# Mutating a minibinder against a DUF4347 domain-containing protein

The target is a DUF4347 domain-containing protein from Blastopirellula, and the sequence used may be a single domain of it. Its binding site combines a partly hydrophobic helix with the N-terminal segment and nearby strands and loops, which carry several acidic side chains.

Target sequence: MSYGQMILLTAADPWDLERLEAHLCADCEAEPEIGMLISSSPEGARFLELQWEDWAIAVVYESGDIVRQESAEIAQSFAEFREDQERIANCSQRIIVMASDDPEMEHFHDFALLIESLEKLPGAVLFDPENETFS

Starting binder: SSREYNMILERFSERVRAIEASGGSPDELRREFRVVKSLAARVGNVELERELREVLEEVIEEIERRQR

Predicted starting complex, target first:
């Protein structure tokens, strides 16, 4: 099983990885067995990693004009009847949550706890890009 | 696949019963359901989401009955 989630942060208040780490440290009930820390990919991209012994989640923060362009496309294509369509369309920051494979579904609760904590962020709108649905 | 179908249903059922046993709220169960609903959509079987929702509603009703 492969878990993923996009969270569009539609409020104006800017975020970053350090602020996300502080929020999750204070609020998230998931208990990664090894820990939570800001890490870097081989290409140098920074992300927040929650690490279990056999599983991991990467939390990526993105902002800027590319995010706004993609948010506008999401709003046009999938938010036509939502009251917050214009707010979604103008979103310039987002979180991408990516988990390693979990073939026995041992960790879906840990994933749900993380998403629950991120949902509390101001103006959070949850979008599943694989199924193209809002939750 | 039928293996994925059965695993999703079994794991969700186990999880919601565990949350209920530890004093969890209906909102906690609904948040778990959101994750498995996404997985059910990927399997593409309409009966899976219906079965998951039946489990969810049964456990929520048990929680609400105890709170009355």
């Amino acid at each position: 099983m492969s878990y993923g989630q996009m969270i569009l942060l539609t409020a104006a208040d800017p975020w970053d990885l350090e602020r996300l780490e502080a929020h999750l440290c204070a609020d998230c009930e998931a208990e990664p067995e090894i820990g939570m820390l800001i890490s870097s990919s081989p290409e140098g991209a920074r992300f927040l990693e929650l690490q279990w012994e056999d599983w991991a989640i990467a939390v990526v923060y993105e902002s800027g004009d590319i995010v706004r362009q993609e948010s506008a496309e999401i709003a046009q294509s999938f938010a036509e009847f939502r009251e917050d369509q214009e707010r979604i369309a103008n979103c310039s920051q987002r979180i991408i949550v990516m988990a390693s494979d979990d073939p026995e579904m041992e960790h879906f609760h840990d994933f749900a706890l993380l998403i629950e904590s991120l949902e509390k962020l101001p103006g959070a709108v949850l979008f599943d890009p694989e199924n193209e649905t809002f939750s | 696949s039928s293996r994925e179908y059965n695993m999703i249903l079994e794991r969700f059922s186990e999880r919601v019963r565990a949350i209920e046993a530890s004093g969890g709220s209906p909102d906690e169960l609904r948040r778990e359901f959101r994750v498995v609903k996404s997985l059910a959509a990927r399997v593409g079987n309409v009966e899976l989401e219906r079965e998951l929702r039946e489990v969810l509603e049964e456990v929520i009703e048990e929680i609400e009955r105890r709170q009355r």

The 68-residue binder meets this site with its first and second helices. All structures and effects described here are computed rather than measured, and real binding may differ. Each round mutates the template, meaning the best design so far.

## Round 1

V35W/R42Y changes two residues on the binder's second helix. V35 packs against target F108, F111 and A112. R42 forms salt bridges with target D128 and E130 and hydrogen-bonds to the backbone of target S2.

The variant's predicted affinity for the target falls sharply, and no reliable binding pose emerges. Tryptophan may be too large for the valine's space, and tyrosine cannot supply a positive charge, but this round does not separate the two effects.

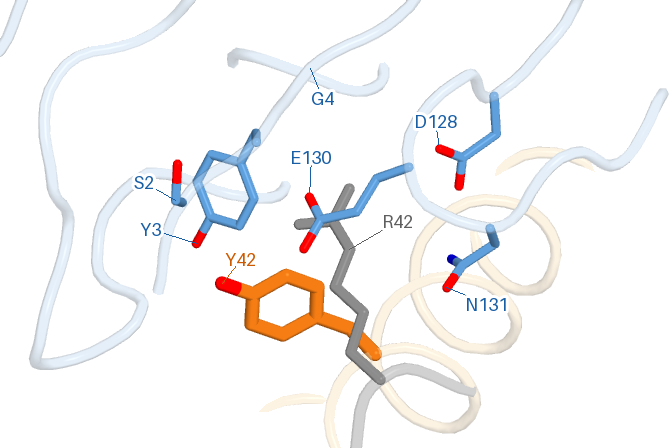
R42Y near target S2, D128 and E130, with the variant laid onto the earlier pose, the old side chain in gray, the new one in orange and target residues in blue. Dashes in these pictures mark polar contacts in a single prediction; the text follows the consensus of the predictions, so the two can differ.

## Round 2

V36A shortens a second-helix residue that rests against target F108.

Following V36A, the modelled complex shows severely impaired binding, with no dependable pose. Alanine probably leaves a gap beside the aromatic ring, suggesting that even this modest hydrophobic contact matters.

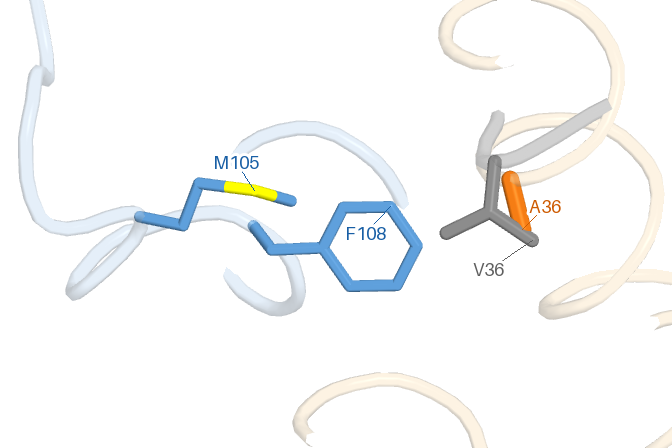
V36A beside target M105 and F108.

## Round 3

R34Y replaces a second-helix arginine that forms a salt bridge with target E119 and lies against target L126 and S135.

Set against the template, R34Y is predicted to underperform by a wide margin, and its placement on the target is uncertain. The charge is gone, but a rigid ring may also fit poorly where a flexible chain lay.

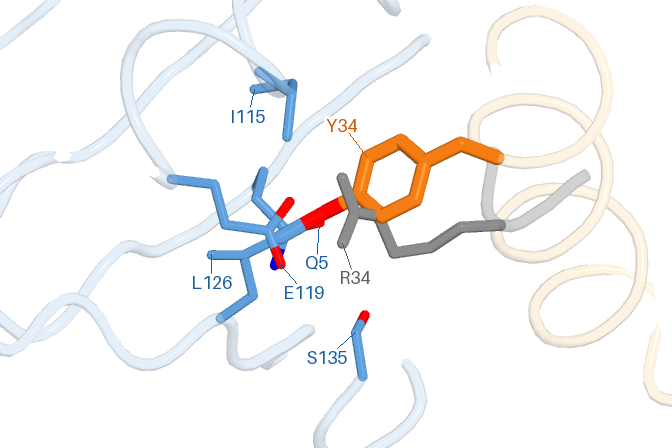
R34Y with target E119, L126 and S135.

## Round 4

M7L alters a first-helix residue that packs against target E104 and M105.

The M7L variant is a keeper, predicted to bind the target better, and becomes the template. Leucine touches the same residues, so the contacts alone do not explain the gain. A branched, less flexible hydrophobic side chain may settle more readily against target M105.

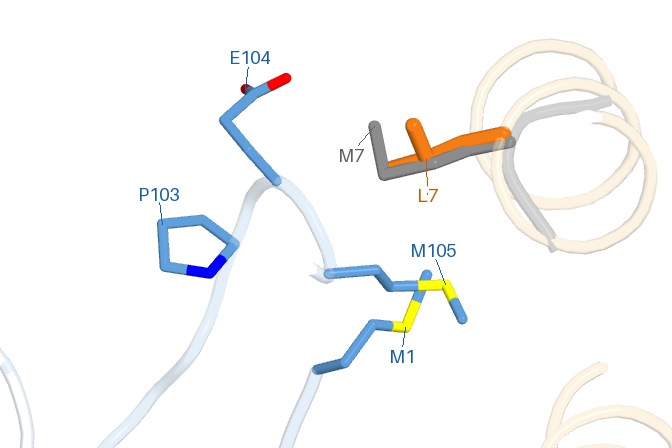
M7L beside target E104 and M105.

## Round 5

R42Y is now made alone, replacing the arginine that links target D128 and E130 with the backbone of target S2.

Introduced into this binder, R42Y is a major setback for predicted binding and leaves no credible pose. The acidic pair probably needs a positive partner. This mutation could account for the loss in round 1, so the effect of V35W remains unknown.

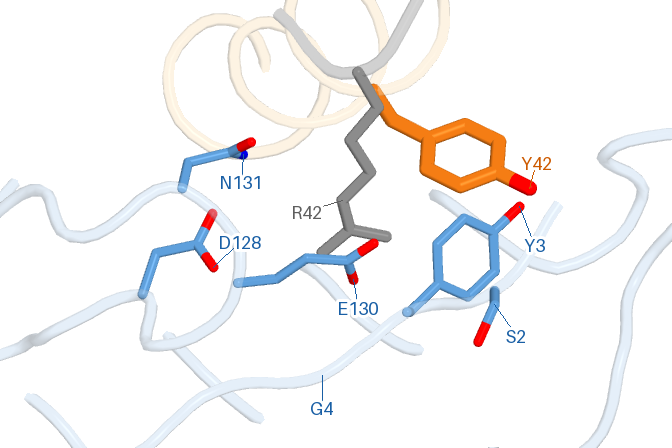
R42Y near target S2, D128 and E130, with the variant laid onto the earlier pose.

## Round 6

L7N/R42N puts asparagine in place of both the leucine against target E104 and M105 and the arginine at target D128 and E130.

The variant's computed affinity drops steeply, and no pose can be trusted. N7 makes a hydrophobic contact polar, while N42 is short and uncharged. Either could be responsible, although the result agrees with a need for arginine at binder position 42. The template still carries only M7L.

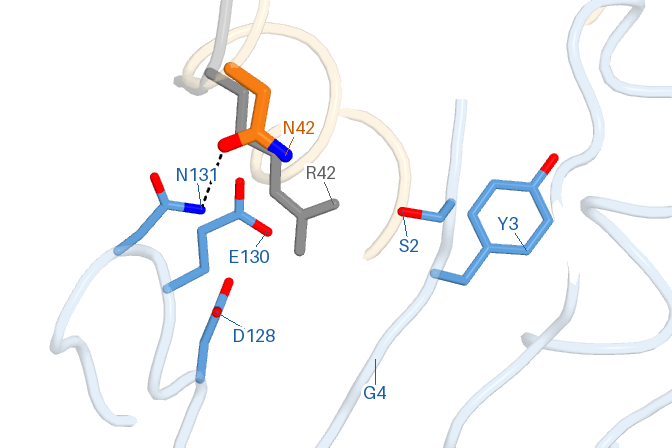
R42N near target S2, D128 and E130.

## Round 7

F12L changes a first-helix residue that only grazes target F108.

Following F12L, the complex is predicted to bind far more weakly and has no well-defined arrangement. So marginal a contact does not explain the loss. The phenylalanine may instead support the packing of the binder's own helices.

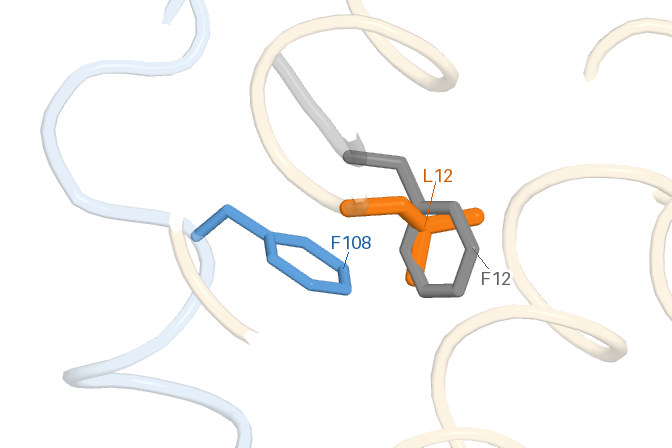
F12L near target F108.

## Round 8

E4P places proline near the start of the first helix, where glutamate packs against target M1.

In the prediction, E4P ranks far below the template and yields no reliable pose. Proline lacks a backbone amide hydrogen and restricts the chain, so it may distort this end of the helix in addition to changing the contact.

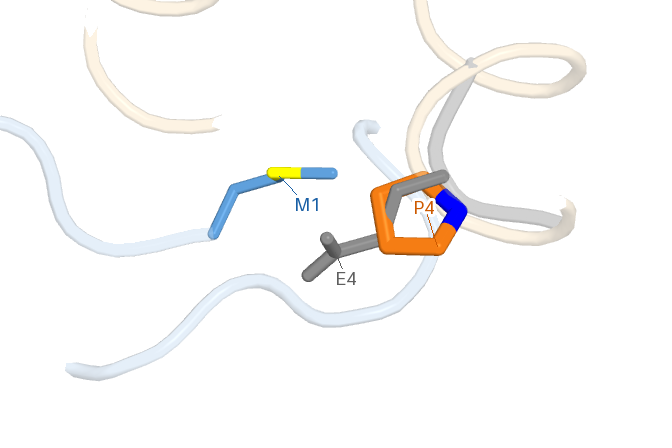
E4P beside target M1.

## Round 9

F12M returns to the binder phenylalanine that lightly brushes target F108, this time with a flexible replacement.

The F12M variant is dropped, as it is expected to bind much worse, with no dependable placement. Neither leucine nor methionine stands in for F12, which suggests that the ring's size or shape matters beyond its hydrophobicity.

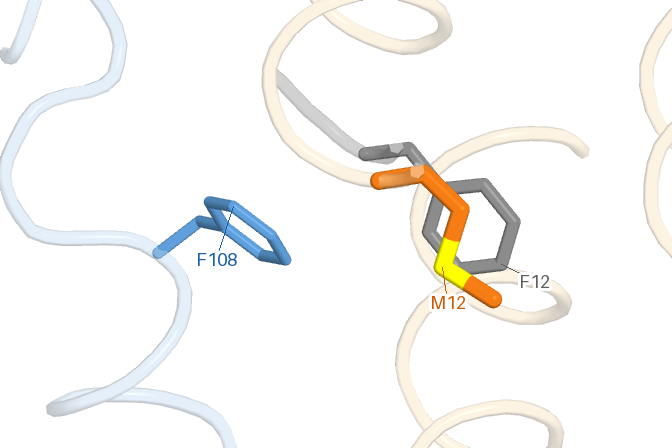
F12M near target F108.

## Round 10

R34E reverses the charge of the binder residue that pairs with target E119 and contacts target L126 and S135.

Introduced into this binder, R34E is roughly neutral for predicted binding and is not carried forward. E34 makes only faint contact with target S135. Meanwhile, binder R31 moves its salt bridge from target E116 to E119 and gains packing against target I115, which probably compensates. The R34 salt bridge thus appears dispensable, pointing to the ring as the problem in round 3.

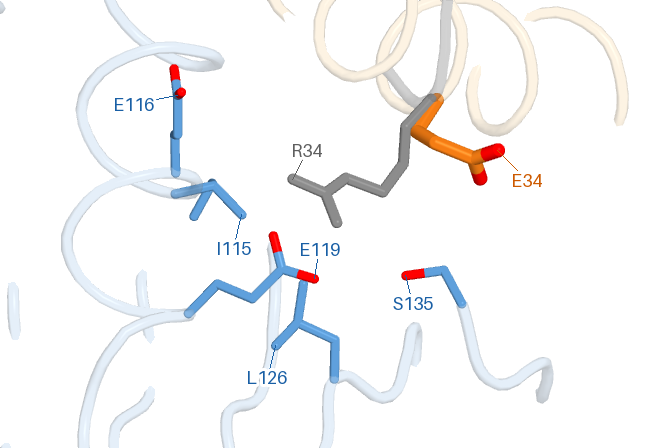
R34E with target I115, E116, E119 and S135.

## Round 11

R11V replaces a first-helix arginine that hydrogen-bonds to the backbone of target E104 and packs against target M105 and F108.

The variant's predicted affinity decreases greatly. V11 keeps the packing but cannot make the hydrogen bond, and other contacts rearrange. Binder R3 gains a hydrogen bond to the backbone of target P103, and binder V35 reaches target I115. However, binder R31 loses its salt bridge with target E116, and binder E32 leaves target H109 to sit near the like-charged E116. These unfavorable electrostatic changes may outweigh the gains.

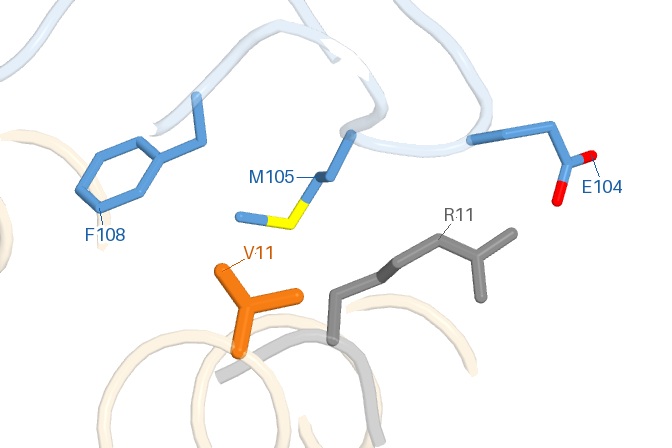
R11V with target E104, M105 and F108.

## Round 12

E32S shortens and neutralizes a second-helix residue that packs against and hydrogen-bonds to target H109.

Following E32S, the modelled complex shows improved binding, and the template now carries M7L/E32S. The pose shifts, with S32 hydrogen-bonding to target E116 and binder R15 forming a salt bridge with the same residue. Binder E4 moves from target M1 to M105. Binder R11 trades packing on target M105 for a hydrogen bond to its backbone, and binder R15 leaves target F108. Removing a negative charge probably lets the binder approach target E116 with complementary groups.

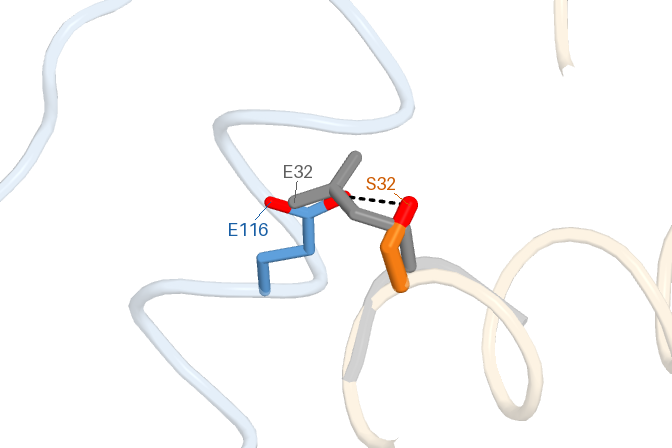
E32S beside target E116, with the old binder laid onto the new pose.

## Round 13

R34Y is tested in the shifted pose, where R34 pairs with target E119, packs against target S135 and makes a backbone hydrogen bond with it.

Compared with the template, the variant is predicted to perform much worse, and its pose is unresolved. Tyrosine has this effect in both backgrounds, whereas glutamate was tolerated in the earlier one, so the bulky ring remains the likelier cause.

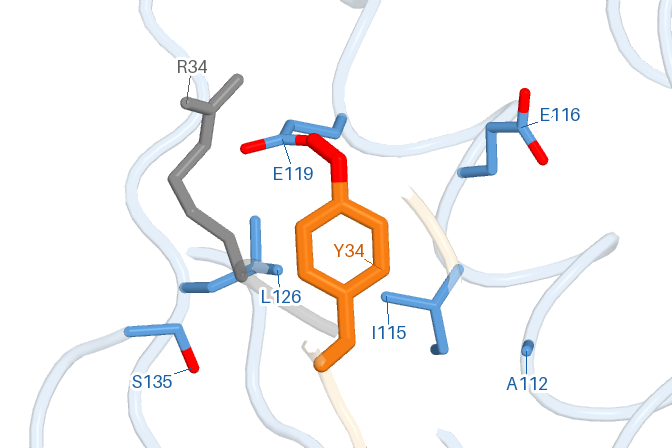
R34Y with target E116, E119 and S135.

## Round 14

L7V/A41S changes one residue on each helix. Binder L7 packs against target M105, and binder A41 against target N131.

The L7V/A41S variant is a keeper, with better predicted binding, and becomes the template. V7 stays on target M105. S41 hydrogen-bonds to target D128 and N131 and adds a backbone hydrogen bond with N131. Binder R15 gains contact with target L113, binder L39 exchanges target Y3 for A112, and binder R11 loses its hydrogen bond to the target M105 backbone. A more compact hydrophobic contact or the new polar bonds could explain the gain, and this round cannot distinguish them.

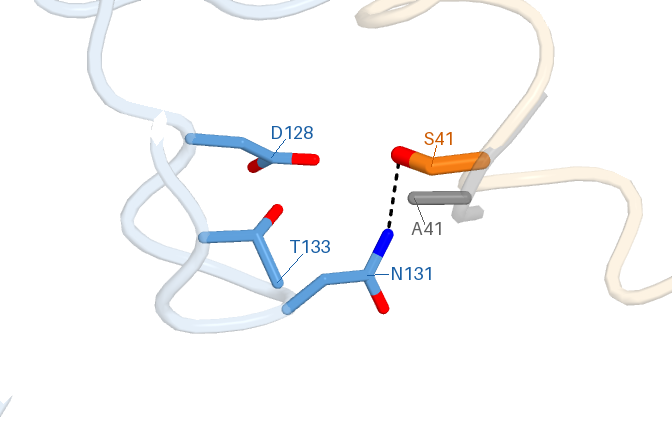
A41S with target D128, N131 and T133.

## Round 15

R11K/S38F replaces the first-helix arginine, now resting against target F108, and a second-helix serine that hydrogen-bonds to target Q5.

Introduced together, these mutations are a large setback for computed binding, and no convincing pose remains. Lysine keeps the charge but lacks arginine's flat end group, while phenylalanine adds bulk and removes a hydroxyl. Either may contribute.

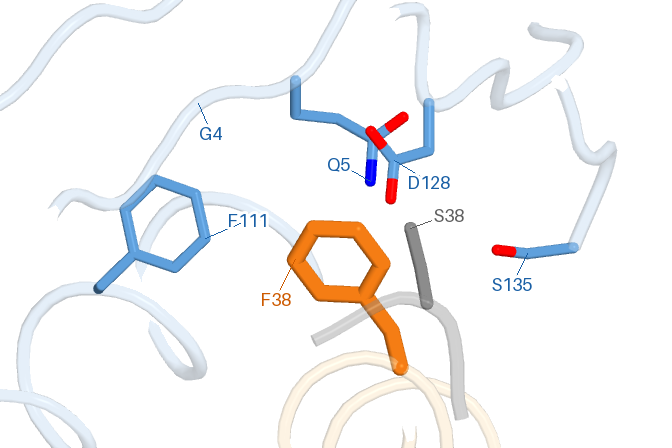
S38F with target G4, Q5, F111 and D128.

## Round 16

S38F is made alone, replacing the hydroxyl that bonds to target Q5 with an aromatic ring.

The variant's expected affinity falls sharply, again without a reliable pose. The ring probably crowds a closely fitted polar part of the interface. S38F is sufficient to explain round 15, leaving the effect of R11K undetermined.

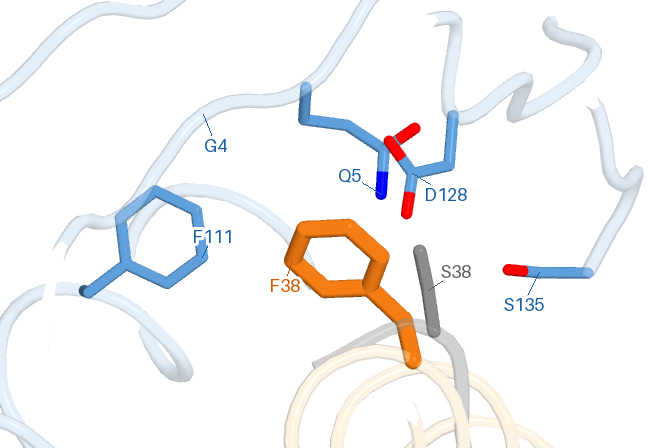
S38F near target Q5, F111 and D128.

## Round 17

S41A restores alanine where the binder's serine hydrogen-bonds to target D128 and N131.

Following S41A, predicted binding is essentially unchanged, and the template keeps S41. A41 retains only a slight contact with target N131, so the serine's hydrogen bonds seem to add little. Because this variant still carries V7, the gain in round 14 probably comes mainly from L7V.

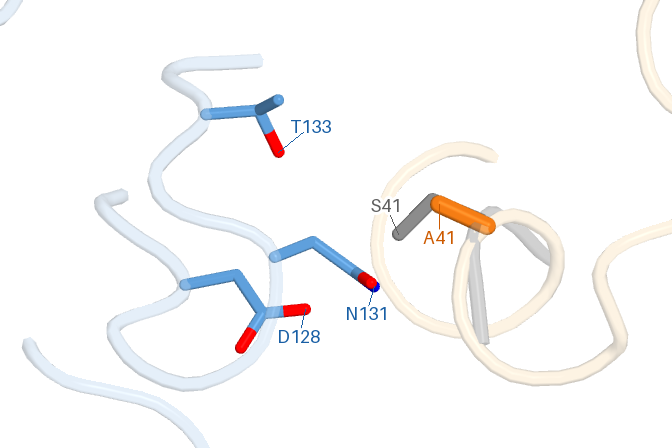
S41A with target D128, N131 and T133.

## The final design and what the target favors

The best design is the round 14 variant, which differs from the start by M7V/E32S/A41S. It is predicted to bind far better than the starting binder, and its interface is modelled with confidence.

Final binder: SSREYNVILERFSERVRAIEASGGSPDELRRSFRVVKSLASRVGNVELERELREVLEEVIEEIERRQR

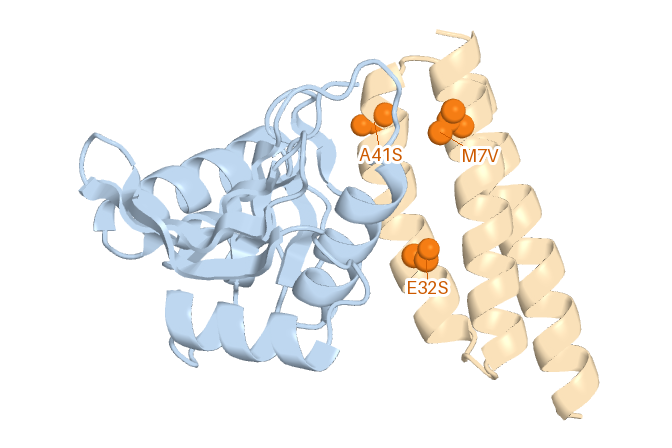
The final complex, with the target in pale blue, the binder in pale orange and the side chains that differ from the start as orange spheres.

The predictions favor a hydrophobic center with closely matched side chains. Binder V35, V36 and L39 together cover target F108, F111, A112 and I115, while binder V7 and I8 rest against target M105. Position 7 does best with a compact, branched hydrophobic residue, and position 36 needs more bulk than alanine. F12 is worth keeping, probably to support the binder's own fold.

Around this center, the models favor positive or small neutral polar groups facing the target's acids. Binder R42 serves target D128 and E130, binder R15 and S32 meet target E116, and binder R31 and R34 pair with target E119. Arginine is also preferred to valine at binder position 11, and a small polar residue suits binder position 38, opposite target Q5. Binder position 41 accepts serine or alanine, and position 34 tolerates glutamate in the earlier pose, apparently because R31 takes over its partner.

The predictions disfavor aromatic rings at binder positions 34, 38 and 42, proline at position 4, leucine or methionine at position 12, and a negative charge at position 32, close to target E116.